Side-chain replacements in a nanobody designed against bacterial tRNA (guanine-N(7)-)-methyltransferase

The starting design is a nanobody that sits against bacterial tRNA (guanine-N(7)-)-methyltransferase using all three complementarity-determining regions (CDRs) and one face of its framework. All structures and binding effects described here are computed predictions, not experimental observations.

Target sequence: MARRKLEKFADLHSYPNVYEYGYAELSSPEVARQIAGRWSERAFDADRPLILELGCGRGEYTVALAQQDITHNYIGVDRKGARMWHGATEALDKGLSNAAFLRTDINLLPLAFAPGEVSELWITFPDPQMKRTRSRLLSSAFFASYNRYLKPDGVVHLKTDSTFLYEYTLSLLEVNDIHPLVALPDLYQEEQVLTQYDIPRVLTHYEKQWLGRGKMIKYIRFALPERAQWLEPECEPEHDDYTSWSQVPGGLLHQVEQAFAQEE

Starting nanobody sequence: EVQLQASGGGLVQAGGSLRLSCAASRSDDKIKFPGWYRQAPGKQRELVASISKKGSQYYPDSVKGRFAISRDNAENTVYLQMNSLKPEDTAVYYCNTLMSDAVEFWGQGTQVTVSS

Residues are numbered sequentially along each chain, without an antibody numbering scheme. In CDR1, K32 reaches L170, S171 and E174 on a target helix, while F33 lies against E174 and the following loop at H179 and P180. The CDR2 residues S50, S56 and Y58 gather around target H179, and K54 pairs with target D177. In CDR3, L98 touches target P180 and A183, S100 touches E167, and E104 touches P185. Framework residues Y37, Q44, R45, L47 and W106 together cover target L181 and the stretch from Q196 to D198. This design is the first running best, and each step is built on and compared with the running best at that point.

Step 1 makes Y58T in CDR2, where the tyrosine rests against target H179 and L181. Predicted affinity decreases sharply, and the starting design is retained. The variant cannot be placed reliably on the target, so its contacts are unknown. Threonine keeps a hydroxyl but is probably too short to cover the surface that the aromatic ring spans.

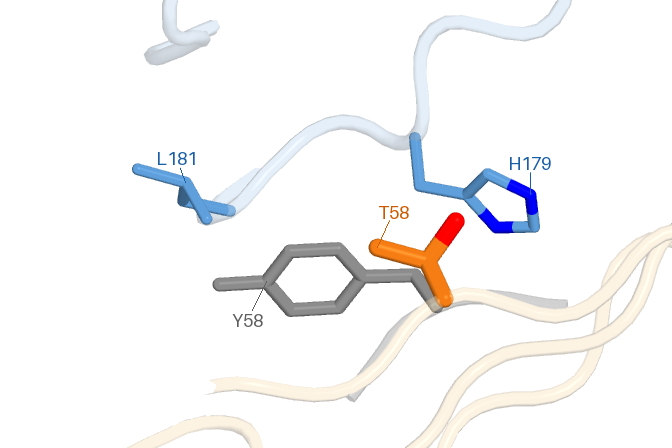
Y58T is overlaid on the earlier design's pose beside target H179 and L181, with the old side chain in gray, the new one in orange and target residues in blue. Throughout, dashed lines are the polar contacts of just the one model drawn; the text counts only contacts that most of the models share.

In step 2, S56D replaces a CDR2 serine that hydrogen-bonds to target H179 through both backbone and side chain. The variant is predicted to bind much more weakly and is dropped. No dependable binding geometry emerges. Aspartate may disturb the hydrogen bonds, and it would also bring a negative charge close to target D177.

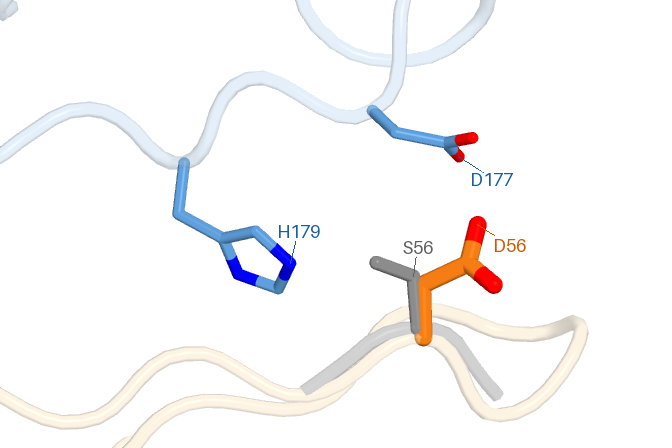
S56D is superimposed on the earlier pose near target D177 and H179.

Step 3 introduces K54R at the CDR2 lysine that forms a salt bridge with target D177. Predicted affinity increases, and the variant becomes the running best. R54 keeps the salt bridge and also lies against target E174, suggesting that the long arginine, with its broad charged group, fits this acidic patch better. Elsewhere, binder F33 gains contact with target I178, while Q44 loses its hydrogen bond to target D198, and L98 and E104 lose contact with target P180 and P185, respectively.

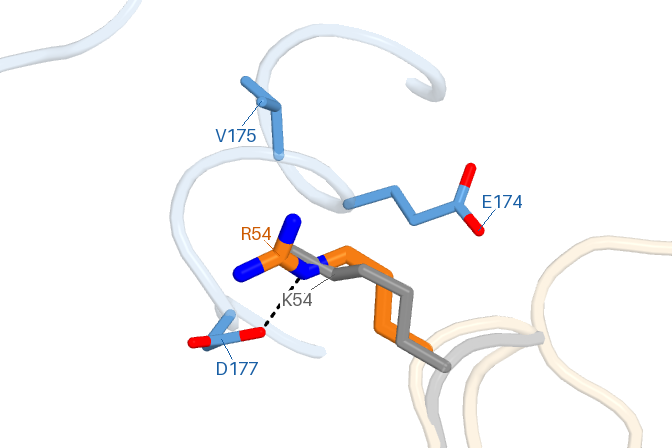
K54R is shown with target E174, V175 and D177.

Step 4 tests S56N. In the running best, this serine touches target D177 as well as hydrogen-bonding to H179. The variant is predicted to bind more weakly, so serine stays. Asparagine makes the same kinds of contact, but binder R54 no longer rests on target E174. The larger amide may be accommodated at the cost of a small shift in CDR2.

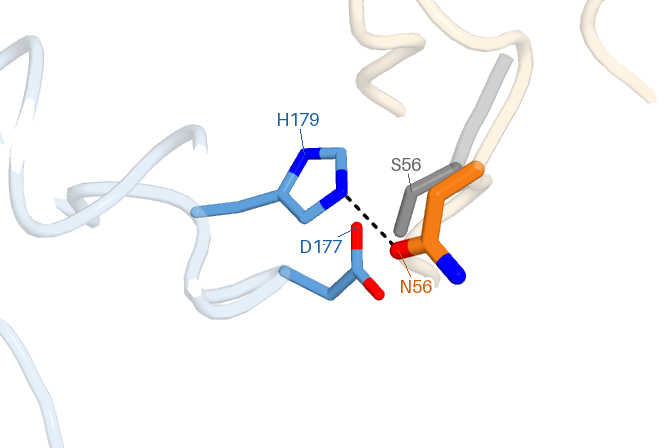
S56N appears beside target D177 and H179.

Step 5 combines K53R+L98I. In the running best, K53 of CDR2 touches target E174, and L98 of CDR3 lies against target L170 and A183. The pair is predicted to bind more tightly, and both replacements are carried forward with K54R. R53 forms a salt bridge with E174, and I98 keeps the leucine's contacts while adding target P180. Binder K32 loses its packing against target S171, as does F33 against I178. Better charge pairing and a closer nonpolar fit are both plausible causes, but neither replacement is tested alone.

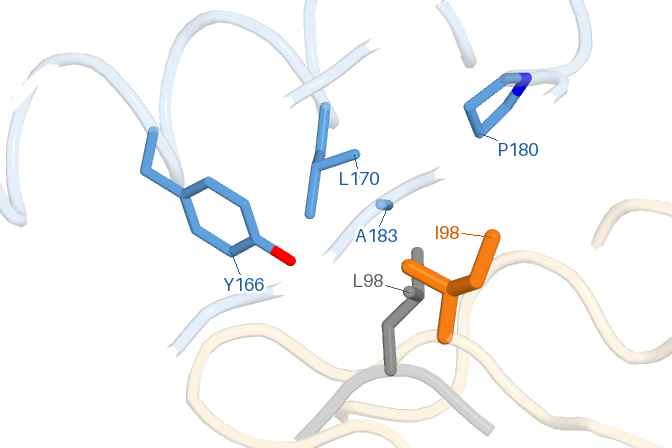
L98I is shown among target Y166, L170, P180 and A183.

The replacement in step 6 is S100V, at a CDR3 serine lying against target E167. Predicted affinity is essentially unchanged, and the replacement is not kept. Valine touches the same glutamate, and binder V103 picks up a contact with target Q189. A nonpolar side chain seems to gain little beside this charged partner.

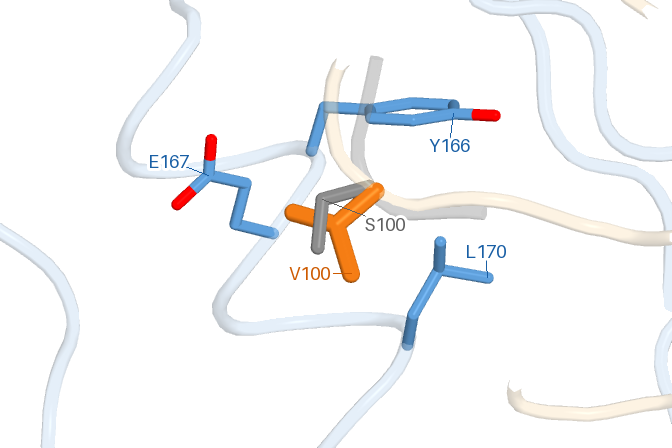
S100V is drawn with target Y166, E167 and L170.

Step 7 makes F33L+A102P. F33 in CDR1 now contacts target L173, E174, H179 and P180, whereas A102 in CDR3 only grazes target P185. A large decrease in predicted affinity follows, and the pair is discarded. The model finds no convincing arrangement of the complex. Leucine may fail to reproduce the broad contact of the ring, or proline may distort CDR3 by restricting its backbone, and this step cannot separate the two.

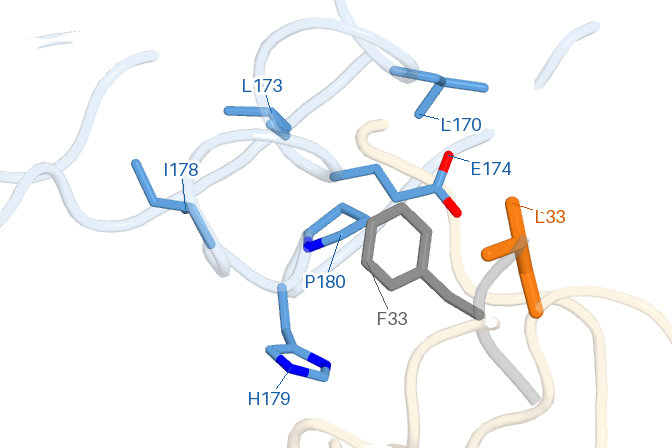
F33L is laid onto the earlier pose among target L170, L173, E174, I178, H179 and P180.

Step 8 changes that alanine near target P185 on its own, with A102Q. The variant is predicted to bind far more weakly, and alanine is retained. There is no reliable pose, and the slight original contact does not explain so large an effect. One possibility is that a long side chain lacks room here or alters the shape of CDR3.

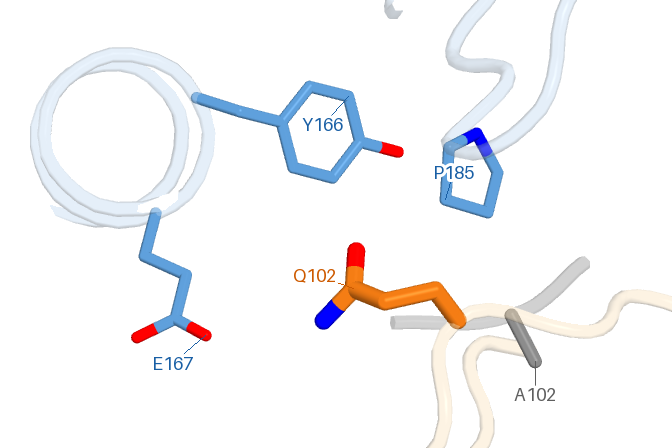
A102Q is overlaid on the earlier pose with target Y166, E167 and P185.

Step 9 repeats S56N, now in the design carrying R53 and I98. The serine still touches target D177 and hydrogen-bonds to H179. Predicted affinity decreases steeply, leaving the running best in place. This time the variant has no trustworthy placement. Taken with steps 2 and 4, the result suggests that size matters at this position, since both a neutral and an acidic larger side chain are disfavored.

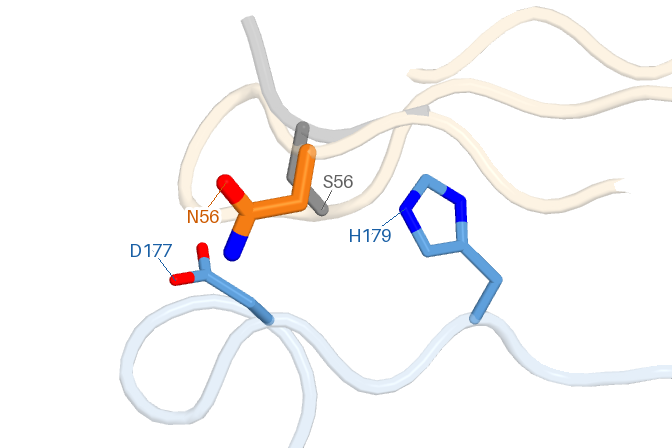
S56N is superimposed on the earlier pose next to target D177 and H179.

In step 10, F105L replaces a CDR3 phenylalanine in marginal contact with target Y197. The variant is predicted to bind about as tightly as the running best and is not adopted. Leucine makes no persistent contact with the target, consistent with a peripheral position where the ring contributes little.

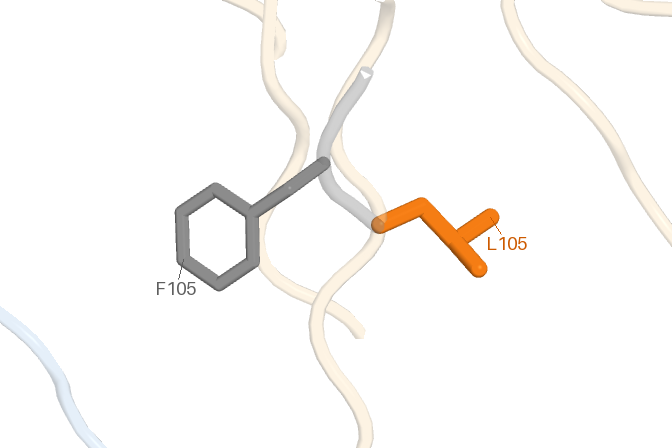
F105L is shown with the old binder laid onto the new pose and no target residue near enough to draw.

Step 11 pairs two CDR2 replacements, I51Y+Y58F. I51 only brushes target H179, while Y58 lies against H179 and L181. Predicted affinity decreases greatly, and neither is kept. The complex is too uncertain for new contacts to be assigned. Position 51 usually points into the nanobody fold, where a bulky tyrosine could displace CDR2, but loss of the Y58 hydroxyl could also be responsible.

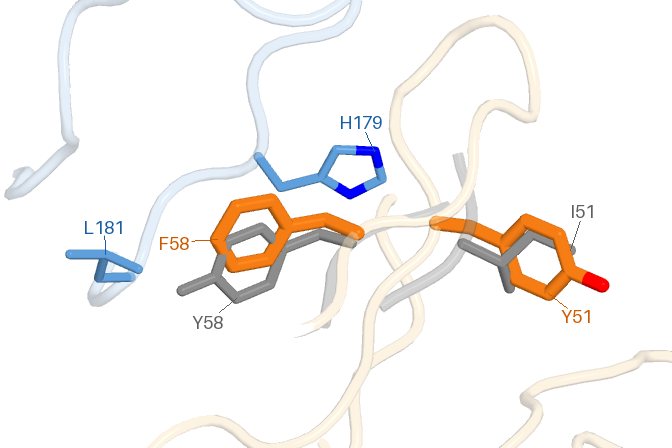
I51Y+Y58F is laid onto the earlier pose beside target H179 and L181.

Step 12 applies Y58I alone to the tyrosine covering target H179 and L181. This variant is predicted to bind much more weakly and is set aside. It has no well-defined binding mode. Isoleucine, like the threonine of step 1, branches near the backbone and has no flat ring, so hydrophobicity alone appears insufficient here.

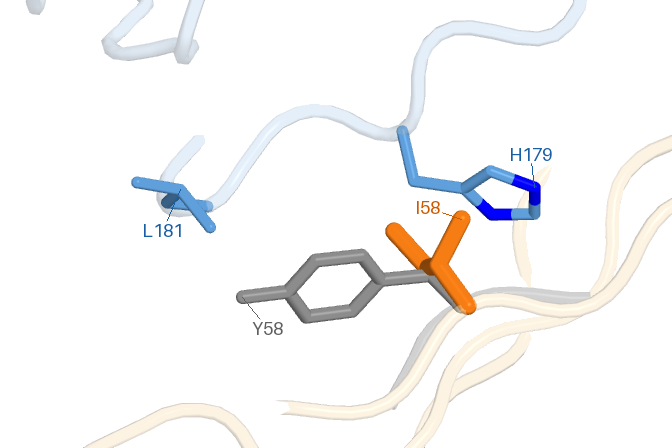
Y58I is overlaid on the earlier pose with target H179 and L181.

Step 13 makes D101Y in CDR3, where the aspartate lightly touches target E167 and P185. Predicted affinity stays about level, and aspartate remains. The tyrosine only skims E167, so its ring apparently finds little to cover. Binder R53 gains packing against target E174 and R54 gains a hydrogen bond to the E174 backbone, but these added contacts bring no clear benefit.

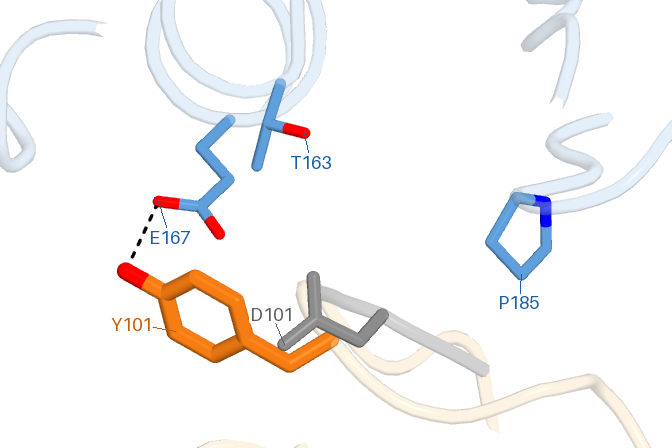
D101Y is shown with target T163, E167 and P185.

For step 14, S52E replaces a CDR2 serine that makes only glancing contact with target H179. Predicted affinity decreases by a wide margin, and the variant is rejected. Its position on the target cannot be established. Glutamate would add bulk and negative charge near target E174 and D177, so crowding, repulsion or both are likely causes.

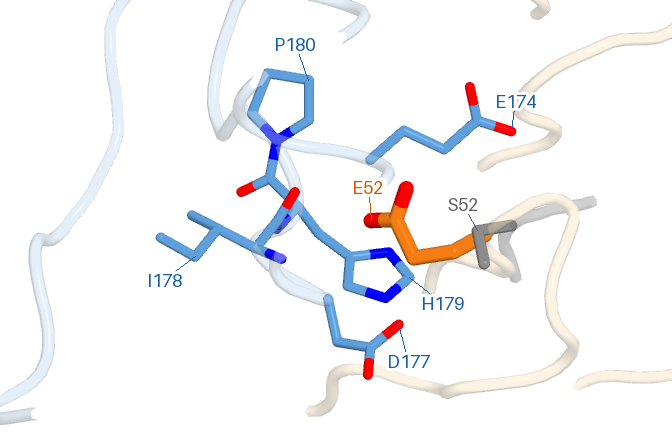
S52E is superimposed on the earlier pose among target E174, D177, I178, H179 and P180.

Step 15 tests F33I, a single replacement of the CDR1 ring that meets target L173, E174, H179 and P180. The nanobody is predicted to bind far more weakly, so phenylalanine stays. No credible pose is obtained. This result isolates position 33 and suggests that a smaller aliphatic side chain cannot fill the junction of the target's helix and loop, which would also fit step 7.

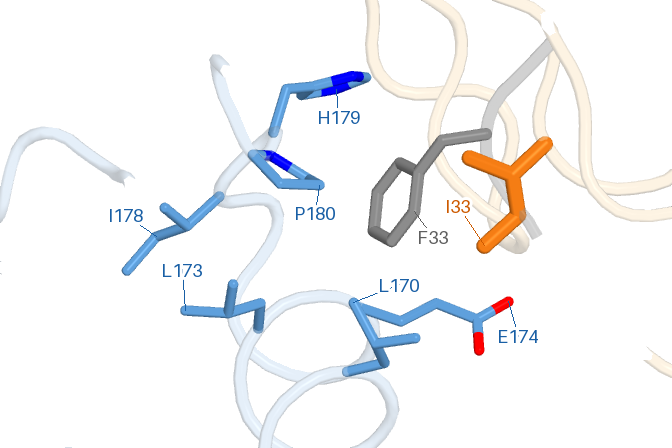
F33I is laid onto the earlier pose with target L170, L173, E174, I178, H179 and P180.

Step 16 introduces Q57L+Y58K in CDR2. Q57 scarcely reaches target H179, and Y58 rests on H179 and L181. The outcome is a large decrease in predicted affinity, and the pair is dropped. The model again leaves the binding geometry unresolved. A flexible, charged lysine is probably a poor substitute for the ring, in line with the other replacements of Y58, although Q57L may contribute.

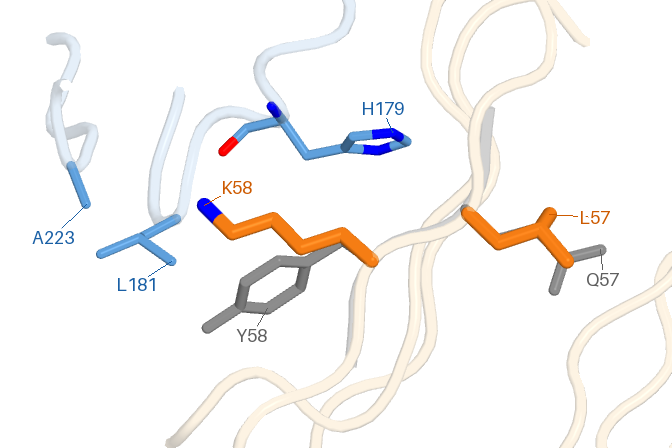
Q57L+Y58K is overlaid on the earlier pose near target H179, L181 and A223.

Step 17 makes K32L in CDR1. The lysine lies against target L170, hydrogen-bonds to S171 and forms a salt bridge with E174. Predicted affinity increases, making this variant the running best. L32 keeps only the L170 contact, and binder F33 loses its contact with target L173, so the contacts alone do not explain the gain. Leucine may be a better nonpolar partner for L170 and cost less to remove from water, while R53 and R54 already engage E174.

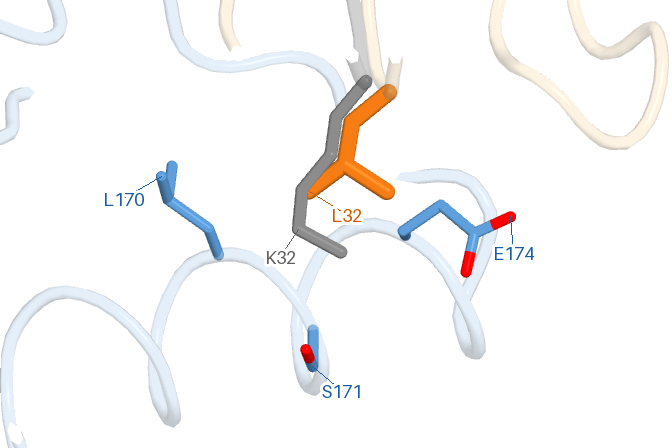
K32L is shown with target L170, S171 and E174.

The best design overall is the product of step 17, K32L+K53R+K54R+L98I. It is predicted to bind much more tightly than the starting design, and its interface is modelled with confidence. In the final model, binder F33 also touches target I178, A102 lies against Y166 and E167, and E104 meets P185. I98 contacts target L170 and A183 but not P180, so these finer contacts appear to vary between models.

Final nanobody sequence: EVQLQASGGGLVQAGGSLRLSCAASRSDDKILFPGWYRQAPGKQRELVASISRRGSQYYPDSVKGRFAISRDNAENTVYLQMNSLKPEDTAVYYCNTIMSDAVEFWGQGTQVTVSS

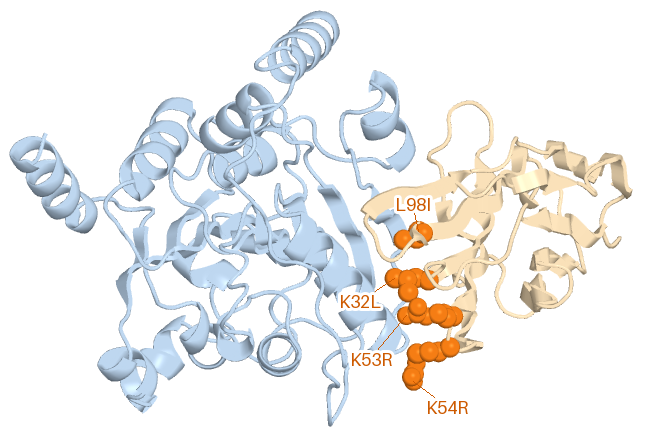
The whole final complex is shown with the target in pale blue, the binder in pale orange and side chains that differ from the start as orange spheres.

For this target, the predictions favor a binder that encloses H179 and its neighbors with aromatic residues, F33 and Y58, and small hydrogen-bonding residues, S50 and S56. They favor arginine at binder position 54, facing the acidic E174 and D177, and leucine at 32, facing L170. Arginine at 53 and isoleucine at 98 are favored as a pair, serving the same acidic and nonpolar patches, respectively. Framework residues Y37, Q44, R45 and L47 complete the modelled interface at target L181 and Q196 to D198, though they, like S50, are never varied.

The predictions disfavor smaller, nonaromatic side chains at binder positions 33 and 58, larger or acidic ones in place of the serines at 52 and 56, and glutamine in place of A102. The replacements tried at 100, 101 and 105 make little difference, suggesting that these positions carry little of the interface.